# Mutating an antibody against the stress protein CsbD

A lone tryptophan sits among the many acidic side chains of a site on CsbD, a general stress protein from Cyclobacteriaceae. That site is the target here, and the binder is an antibody Fv. Every structure and outcome below is computed, and nothing has been measured in an assay.

Target sequence: MQNKKTIKIENYQVTGDWGRQSSLLQEKFPELTDDDLEFEEGKEDELIRRLEVRLNKKHDEVVNIIRKSQLETI

Starting antibody: VH: EVQLVQSGAEVKKPGSSVKVSCKASGGIFRNYGISWVRQAPGQGLEWMGGIILIYDTINYAQKFQGRVTITADESTSTAYMELSSLRSEDTAVYYCARRLVRRTSGEDDFVSWGQGTLVTVSS VL: NFMLTQPHSVSESPGKTVTISCTRSSGSISNYVKYWYQQRPGSAPTTVIYRVIRRPSGVPDRFSGSIDSSSNSASLTISGLKTEDEADYYCQSGGGRKAFEVFGGGTKLTVL

Folding the sequences together gives this model.
Amino acid sequence: MQNKKTIKIENYQVTGDWGRQSSLLQEKFPELTDDDLEFEEGKEDELIRRLEVRLNKKHDEVVNIIRKSQLETI
Amino acid sequence: EVQLVQSGAEVKKPGSSVKVSCKASGGIFRNYGISWVRQAPGQGLEWMGGIILIYDTINYAQKFQGRVTITADESTSTAYMELSSLRSEDTAVYYCARRLVRRTSGEDDFVSWGQGTLVTVSS
Amino acid sequence: NFMLTQPHSVSESPGKTVTISCTRSSGSISNYVKYWYQQRPGSAPTTVIYRVIRRPSGVPDRFSGSIDSSSNSASLTISGLKTEDEADYYCQSGGGRKAFEVFGGGTKLTVL
Repeated sequence: MQNKKTIKIENYQVTGDWGRQSSLLQEKFPELTDDDLEFEEGKEDELIRRLEVRLNKKHDEVVNIIRKSQLETI
Repeated sequence: EVQLVQSGAEVKKPGSSVKVSCKASGGIFRNYGISWVRQAPGQGLEWMGGIILIYDTINYAQKFQGRVTITADESTSTAYMELSSLRSEDTAVYYCARRLVRRTSGEDDFVSWGQGTLVTVSS
Repeated sequence: NFMLTQPHSVSESPGKTVTISCTRSSGSISNYVKYWYQQRPGSAPTTVIYRVIRRPSGVPDRFSGSIDSSSNSASLTISGLKTEDEADYYCQSGGGRKAFEVFGGGTKLTVL
């Protein structure tokens, strides 16, 4: 298995239990719908861009919000 | 309080078509996706197709491709499913179901189901 | 495309706990699992779980949903079983923003 050479894409990569992570995101941002939080595996950048619009936030802010939800599910 | 009201039961002959309506109330119609699901006697739920107006998207299950047409009329908040070339195997209860796609005013985001429309295909 | 596989039937005694599985045949279940529905005879389905773990208002907290990524499956767990829980249960997974839906084959729950 390759693993560590996943380049820069790490900022866009969603890992762990997205079901729990997305539920935490909906608690914090109740305007989000299930549809807003779905994405095709490998197309995390589409999810990020959508959340930028839905939350009116910059790219790095959205990535940090997602990463925070990942840490909170540990 | 019912949010999806479907048209009444129909008896049809083989080879004909049926068009079932699904009138929505509550919420902003275009903020929802509408699916059509049928259930033959004693059988499970079978997805037929769906429409999401805000994404300009209609999709059909492969089994029904070419026989099913799904439309919506925003002015009446009504979705329609038409199934052509009916056969006795098409005898089923036909349901519409809606789920929230875009939230703008506190809408519920769990799936709501219509009451079902029995379509009986017989000579 | 993919299929969702459920056991055909499950049974358990009142007061006990049952778990109904829903296994996705290809692709990751984590990104797409949406809903569990209860259907009593002669009635339209009703939602008991959405967004994997959420309950609509009015659904008892003894209904819960979960995901097991290692088995690529979702589960509905019903604790404190009551005779009124006897029904058919369906899982559903969507295709995201494409208006595409997949239902499991359904599971008949018998409460003995």

Numbering runs sequentially along each chain, and antibody residues are marked heavy or light. Each variant is compared with the reference, the best design so far.

1. Does light I29->P + light K34->R bind better or worse than the starting antibody? In CDR-L1, light I29 has no steady partner, while light K34 hydrogen-bonds to the backbone of target D34. Predicted binding improves, and this becomes the reference. The proline rests against target W18 and F39, the arginine lies against D34, and light Y32 also meets W18. Proline may brace the loop against the aromatic rings, but neither mutation can be credited alone.

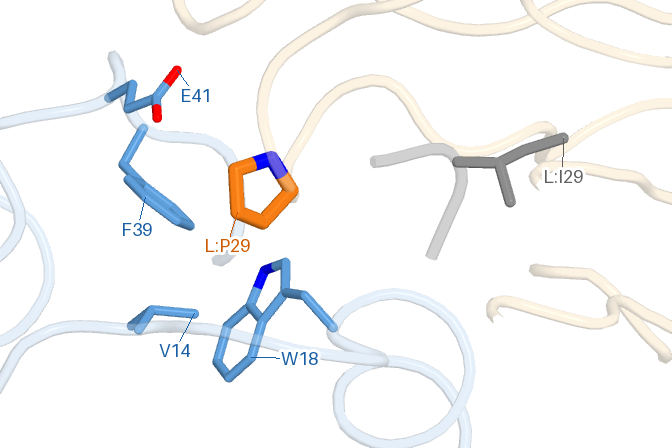
Light I29->P near target V14, W18, F39 and E41, with the old binder laid onto the new pose (old side chain gray, new orange, target blue). Here and below, any dashes link polar atoms that lie close in one sampled model; the text counts only contacts that most of the models share.

2. Is binding worse or better with light G96->S? This CDR-L3 glycine hydrogen-bonds through its backbone to target E38. The prediction is better, and the serine is carried forward. It only grazes target D35 and E38, so the contacts don't explain the gain.

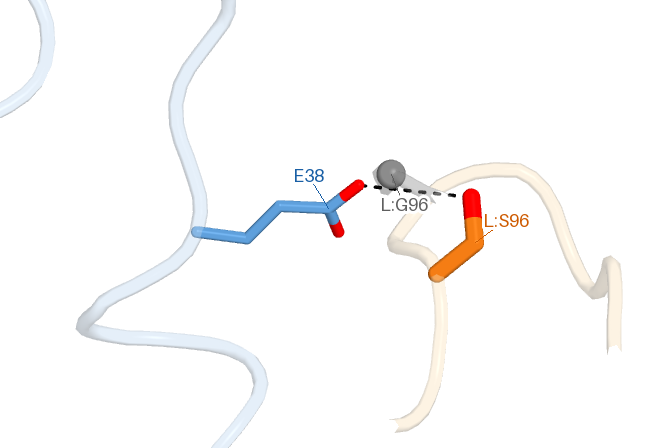
Light G96->S beside target E38, with the old binder laid onto the new pose.

3. Does binding survive light R51->Y + light S96->R intact? Light R51, in CDR-L2, leans on target Q26 and makes hydrogen bonds to S23 and P30, while light S96 brushes target D35 and E38. No, predicted binding weakens sharply, and the reference stands. The antibody cannot be placed reliably, and either mutation could be responsible.

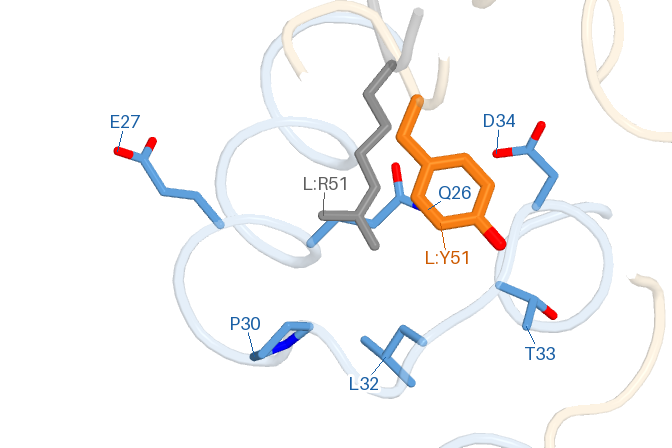
Light R51->Y near target Q26, E27, P30 and L32.

4. Is heavy L100->T + light S30->K good or bad for binding? Heavy L100 sits against target T33, and light S30 touches target E38 and hydrogen-bonds to the F39 backbone. The pair is predicted to be bad and is dropped. The threonine hardly reaches T33, and the lysine touches F39 without the hydrogen bond. Heavy Y55 also leaves target D35, and light P29 leaves F39, suggesting a looser fit on both chains.

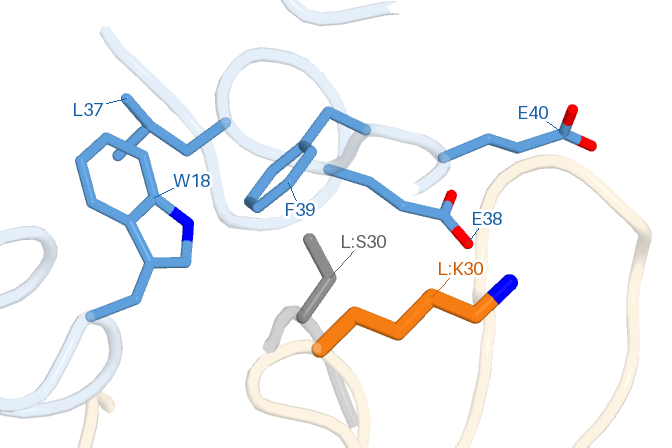
Light S30->K near target W18, E38, F39 and E40.

5. Does light S30->K alone bind better or worse than the reference? Again the serine starts against target E38, bonded to the F39 backbone. Neither: predicted binding is about the same, and the reference stays. The lysine lies on F39, and light S28 gains a hydrogen bond to target E41, perhaps offsetting packing lost by light P29 and light R54. This points to heavy L100->T as the likely cost in the previous pair.

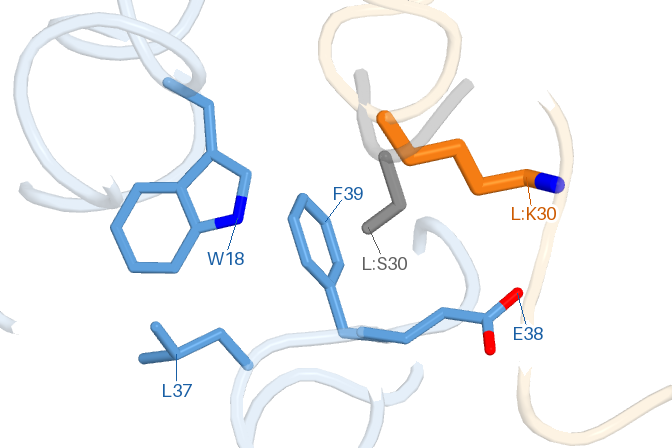
Light S30->K near target W18, L37, E38 and F39.

6. Is binding worse or better with light R97->L? The arginine packs and hydrogen-bonds with target D35 and E38, though it also lies against the like-charged target R50. Modelled binding is worse. Leucine keeps only the packing against E38, and heavy Y55 loses D35, although light S69 gains a bond to target D17. Arginine's polar contacts apparently outweigh any repulsion.

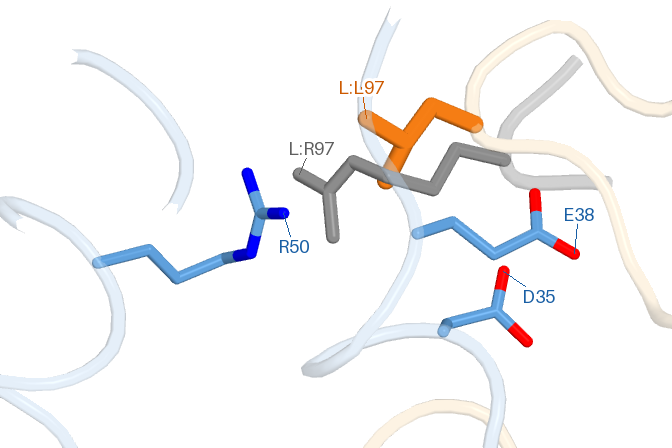
Light R97->L among target D35, E38 and R50.

7. Does binding come through light S30->Y intact? The serine contacts target E38 and the backbone of F39. No, it is predicted to weaken. Tyrosine spreads over target F39, E40 and E41, while light P29 loses F39 and E41. Lysine gave up the same hydrogen bond and proline contacts at no clear cost, so the bulky, rigid ring may be the difficulty.

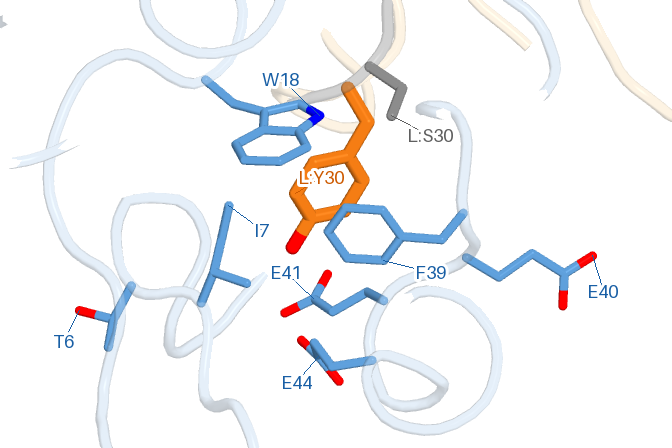
Light S30->Y near target W18, F39, E40 and E41.

8. Is light S28->L good or bad for binding? This serine only skims target F39 and E41. The computed effect is bad. Leucine settles against E41, but elsewhere light R54 loses its salt bridge to target E27. A greasy contact with a glutamate is probably a poor trade for a charge pair.

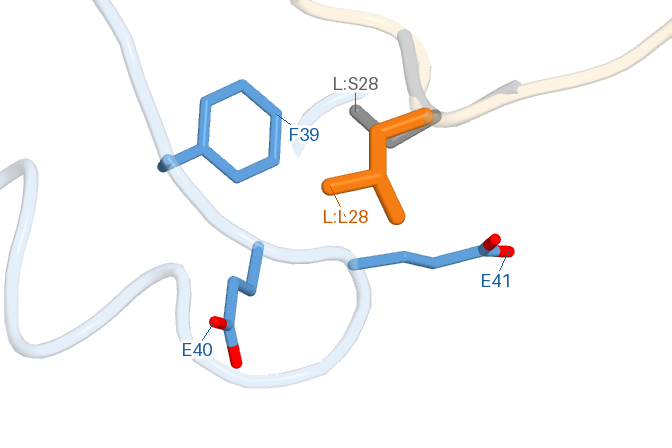
Light S28->L beside target F39, E40 and E41.

9. Would light S96->K bind better or worse than the reference? The serine makes glancing contact with target D35 and E38. Predicted binding drops. Despite its complementary charge, lysine engages neither acid any more closely. The contacts offer no clear cause, though the position may suit a short side chain.

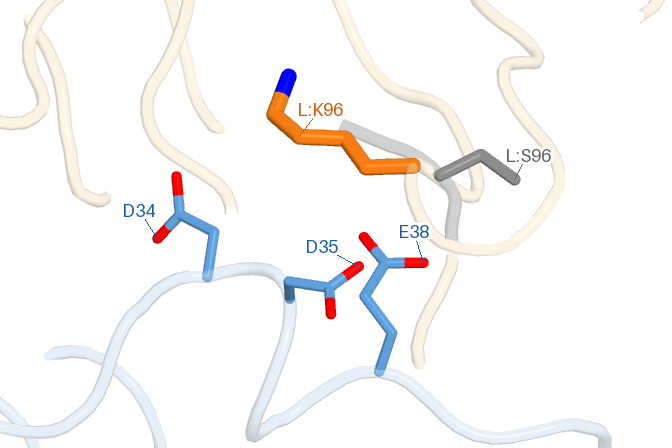
Light S96->K near target D34, D35 and E38.

10. Is binding worse or better with light R51->E? The arginine contacts target S23, Q26 and the P30 backbone. The prediction is far worse, with no dependable arrangement of the complex. Glutamate's side chain cannot donate a hydrogen bond to a backbone carbonyl, and it brings negative charge to an acidic surface. Together with the earlier tyrosine pair, this suggests that arginine's reach and charge matter here.

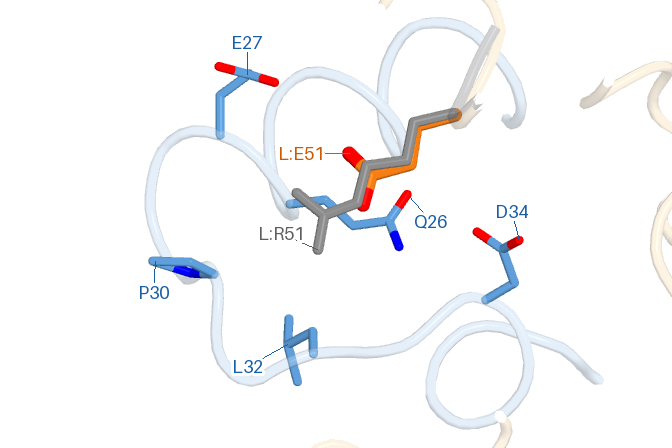
Light R51->E near target Q26, E27, P30, L32 and D34, with the variant laid onto the earlier pose.

11. Does binding survive light R34->Y? The arginine lies against target D34. No, modelled binding falls steeply, and the antibody's position becomes uncertain. Both lysine and arginine contact this aspartate, so a flexible, positive side chain probably suits it better than a neutral ring.

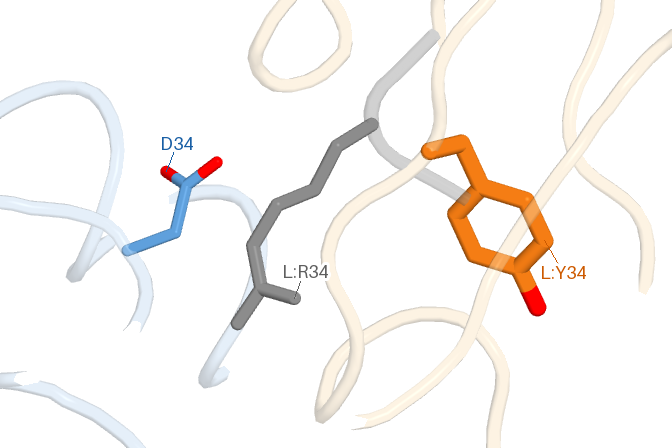
Light R34->Y beside target D34, with the variant laid onto the earlier pose.

12. Is light P29->W good or bad for binding? In the reference, the proline rests on target F39 and E41. The mutation is predicted to be bad. Tryptophan meets target W18 and F39, and light S69 gains a bond to target D17, but these may not repay the loss of proline's compact shape and stiff backbone.

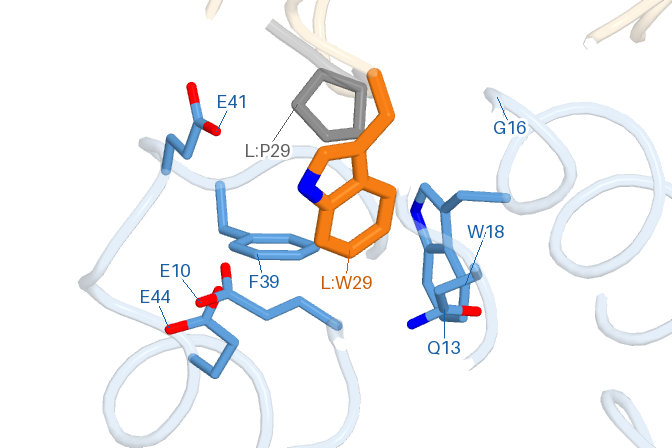
Light P29->W near target G16, W18, F39 and E41.

13. Does light P29->F bind better or worse than the reference? It replaces the same proline against target F39 and E41. Computed binding drops. Phenylalanine reaches target G16, W18 and F39 but, like tryptophan, gives up E41. Loop shape seems to count for more here than aromatic surface.

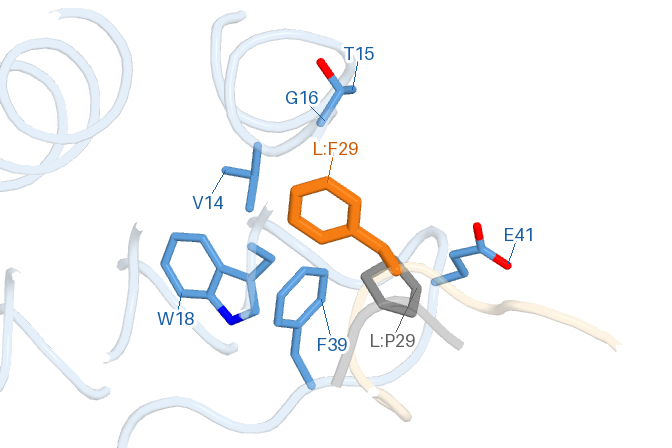
Light P29->F near target G16, W18, F39 and E41.

14. Is binding worse or better with light V52->P? The valine sits against target S23. Neither: the prediction is essentially unchanged, and the reference keeps valine. Proline just brushes target G19, which suggests that the packing against S23 contributes little.

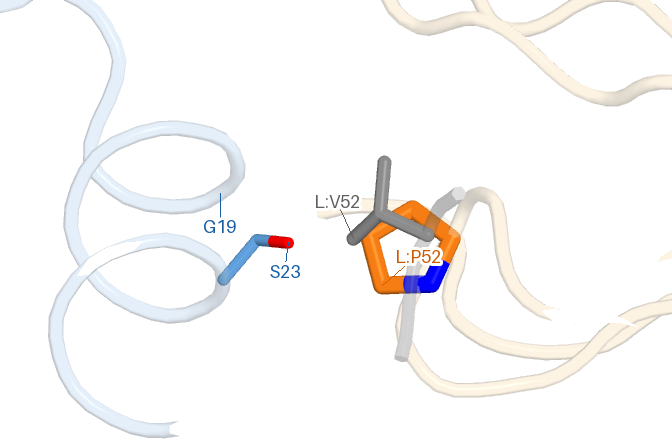
Light V52->P near target G19 and S23.

15. Does binding stay intact with heavy R99->Y + light P29->I? Heavy R99, in CDR-H3, forms a salt bridge with target D35, and light P29 touches target F39 and E41. No, predicted binding weakens greatly. The tyrosine finds no lasting partner, while isoleucine contacts target V14, W18 and F39. Heavy Y55 and light R97 make new polar contacts with D35, without rescuing the variant. The lost salt bridge is a plausible cause, but removing the proline may share the blame.

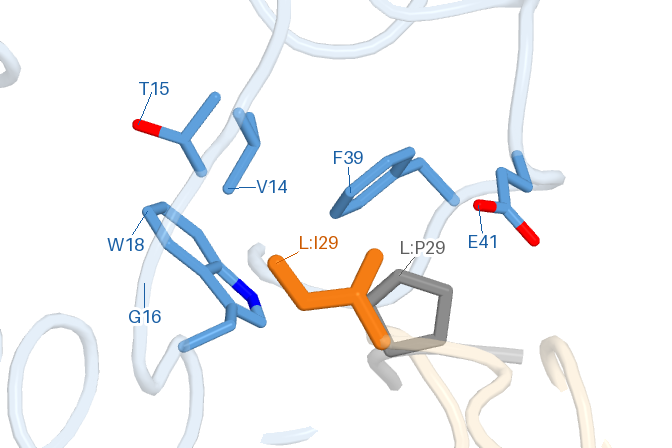
Light P29->I near target V14, W18, F39 and E41.

16. Is heavy R103->I good or bad for binding? The arginine hydrogen-bonds to the backbone of target P30 and leans on E31. It is predicted to be good, and the variant becomes the reference. Isoleucine packs against target E31 and T33, while heavy L100 lets go of T33. A compact, branched side chain may fit this target loop well enough to outweigh the hydrogen bond.

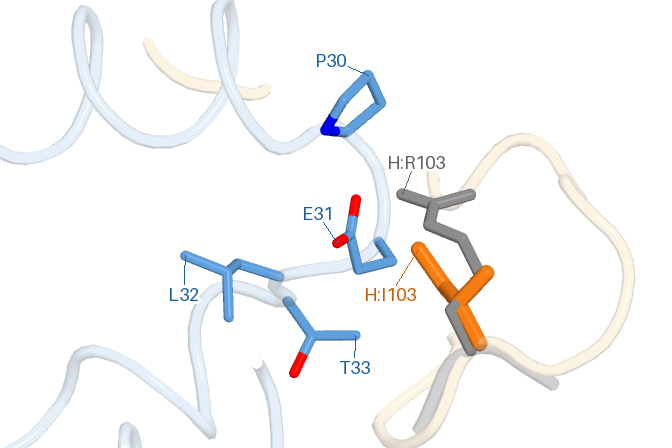
Heavy R103->I beside target P30, E31, L32 and T33.

The best design overall carries light I29->P + light K34->R + light G96->S + heavy R103->I. It is predicted to bind far better than the start, with moderate confidence in the modelled interface.

Final antibody: VH: EVQLVQSGAEVKKPGSSVKVSCKASGGIFRNYGISWVRQAPGQGLEWMGGIILIYDTINYAQKFQGRVTITADESTSTAYMELSSLRSEDTAVYYCARRLVRITSGEDDFVSWGQGTLVTVSS VL: NFMLTQPHSVSESPGKTVTISCTRSSGSPSNYVRYWYQQRPGSAPTTVIYRVIRRPSGVPDRFSGSIDSSSNSASLTISGLKTEDEADYYCQSGGSRKAFEVFGGGTKLTVL

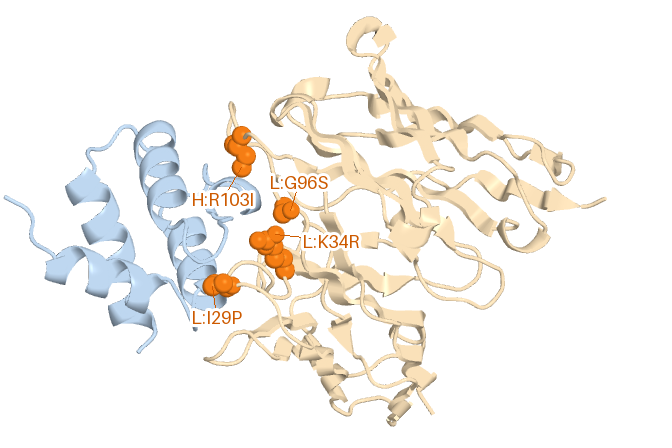
The whole final complex, with the target pale blue, the binder pale orange and the side chains that differ from the start as orange spheres.

What does this target want from a binder? The predictions favor well-placed arginines: light R34 at target D34, light R51 at target Q26 and the P30 backbone, and light R97 at target D35 and E38. The salt bridges from heavy R99 to target D35 and from light R54 to target E27 also look worth keeping, though neither is tested alone.

Beside target W18 and F39, the predictions favor proline at light 29, flanked by serines, with lysine tolerated at light 30. They also favor serine at light 96 and aliphatic side chains near target T33: isoleucine at heavy 103 and probably leucine at heavy 100.

They disfavor aromatic rings at light 29, 30 and 34, leucine at light 28 or 97, and glutamate at light 51. Even on this acidic surface, positive charge is expected to help only where it fits, as lysine at light 96 suggests.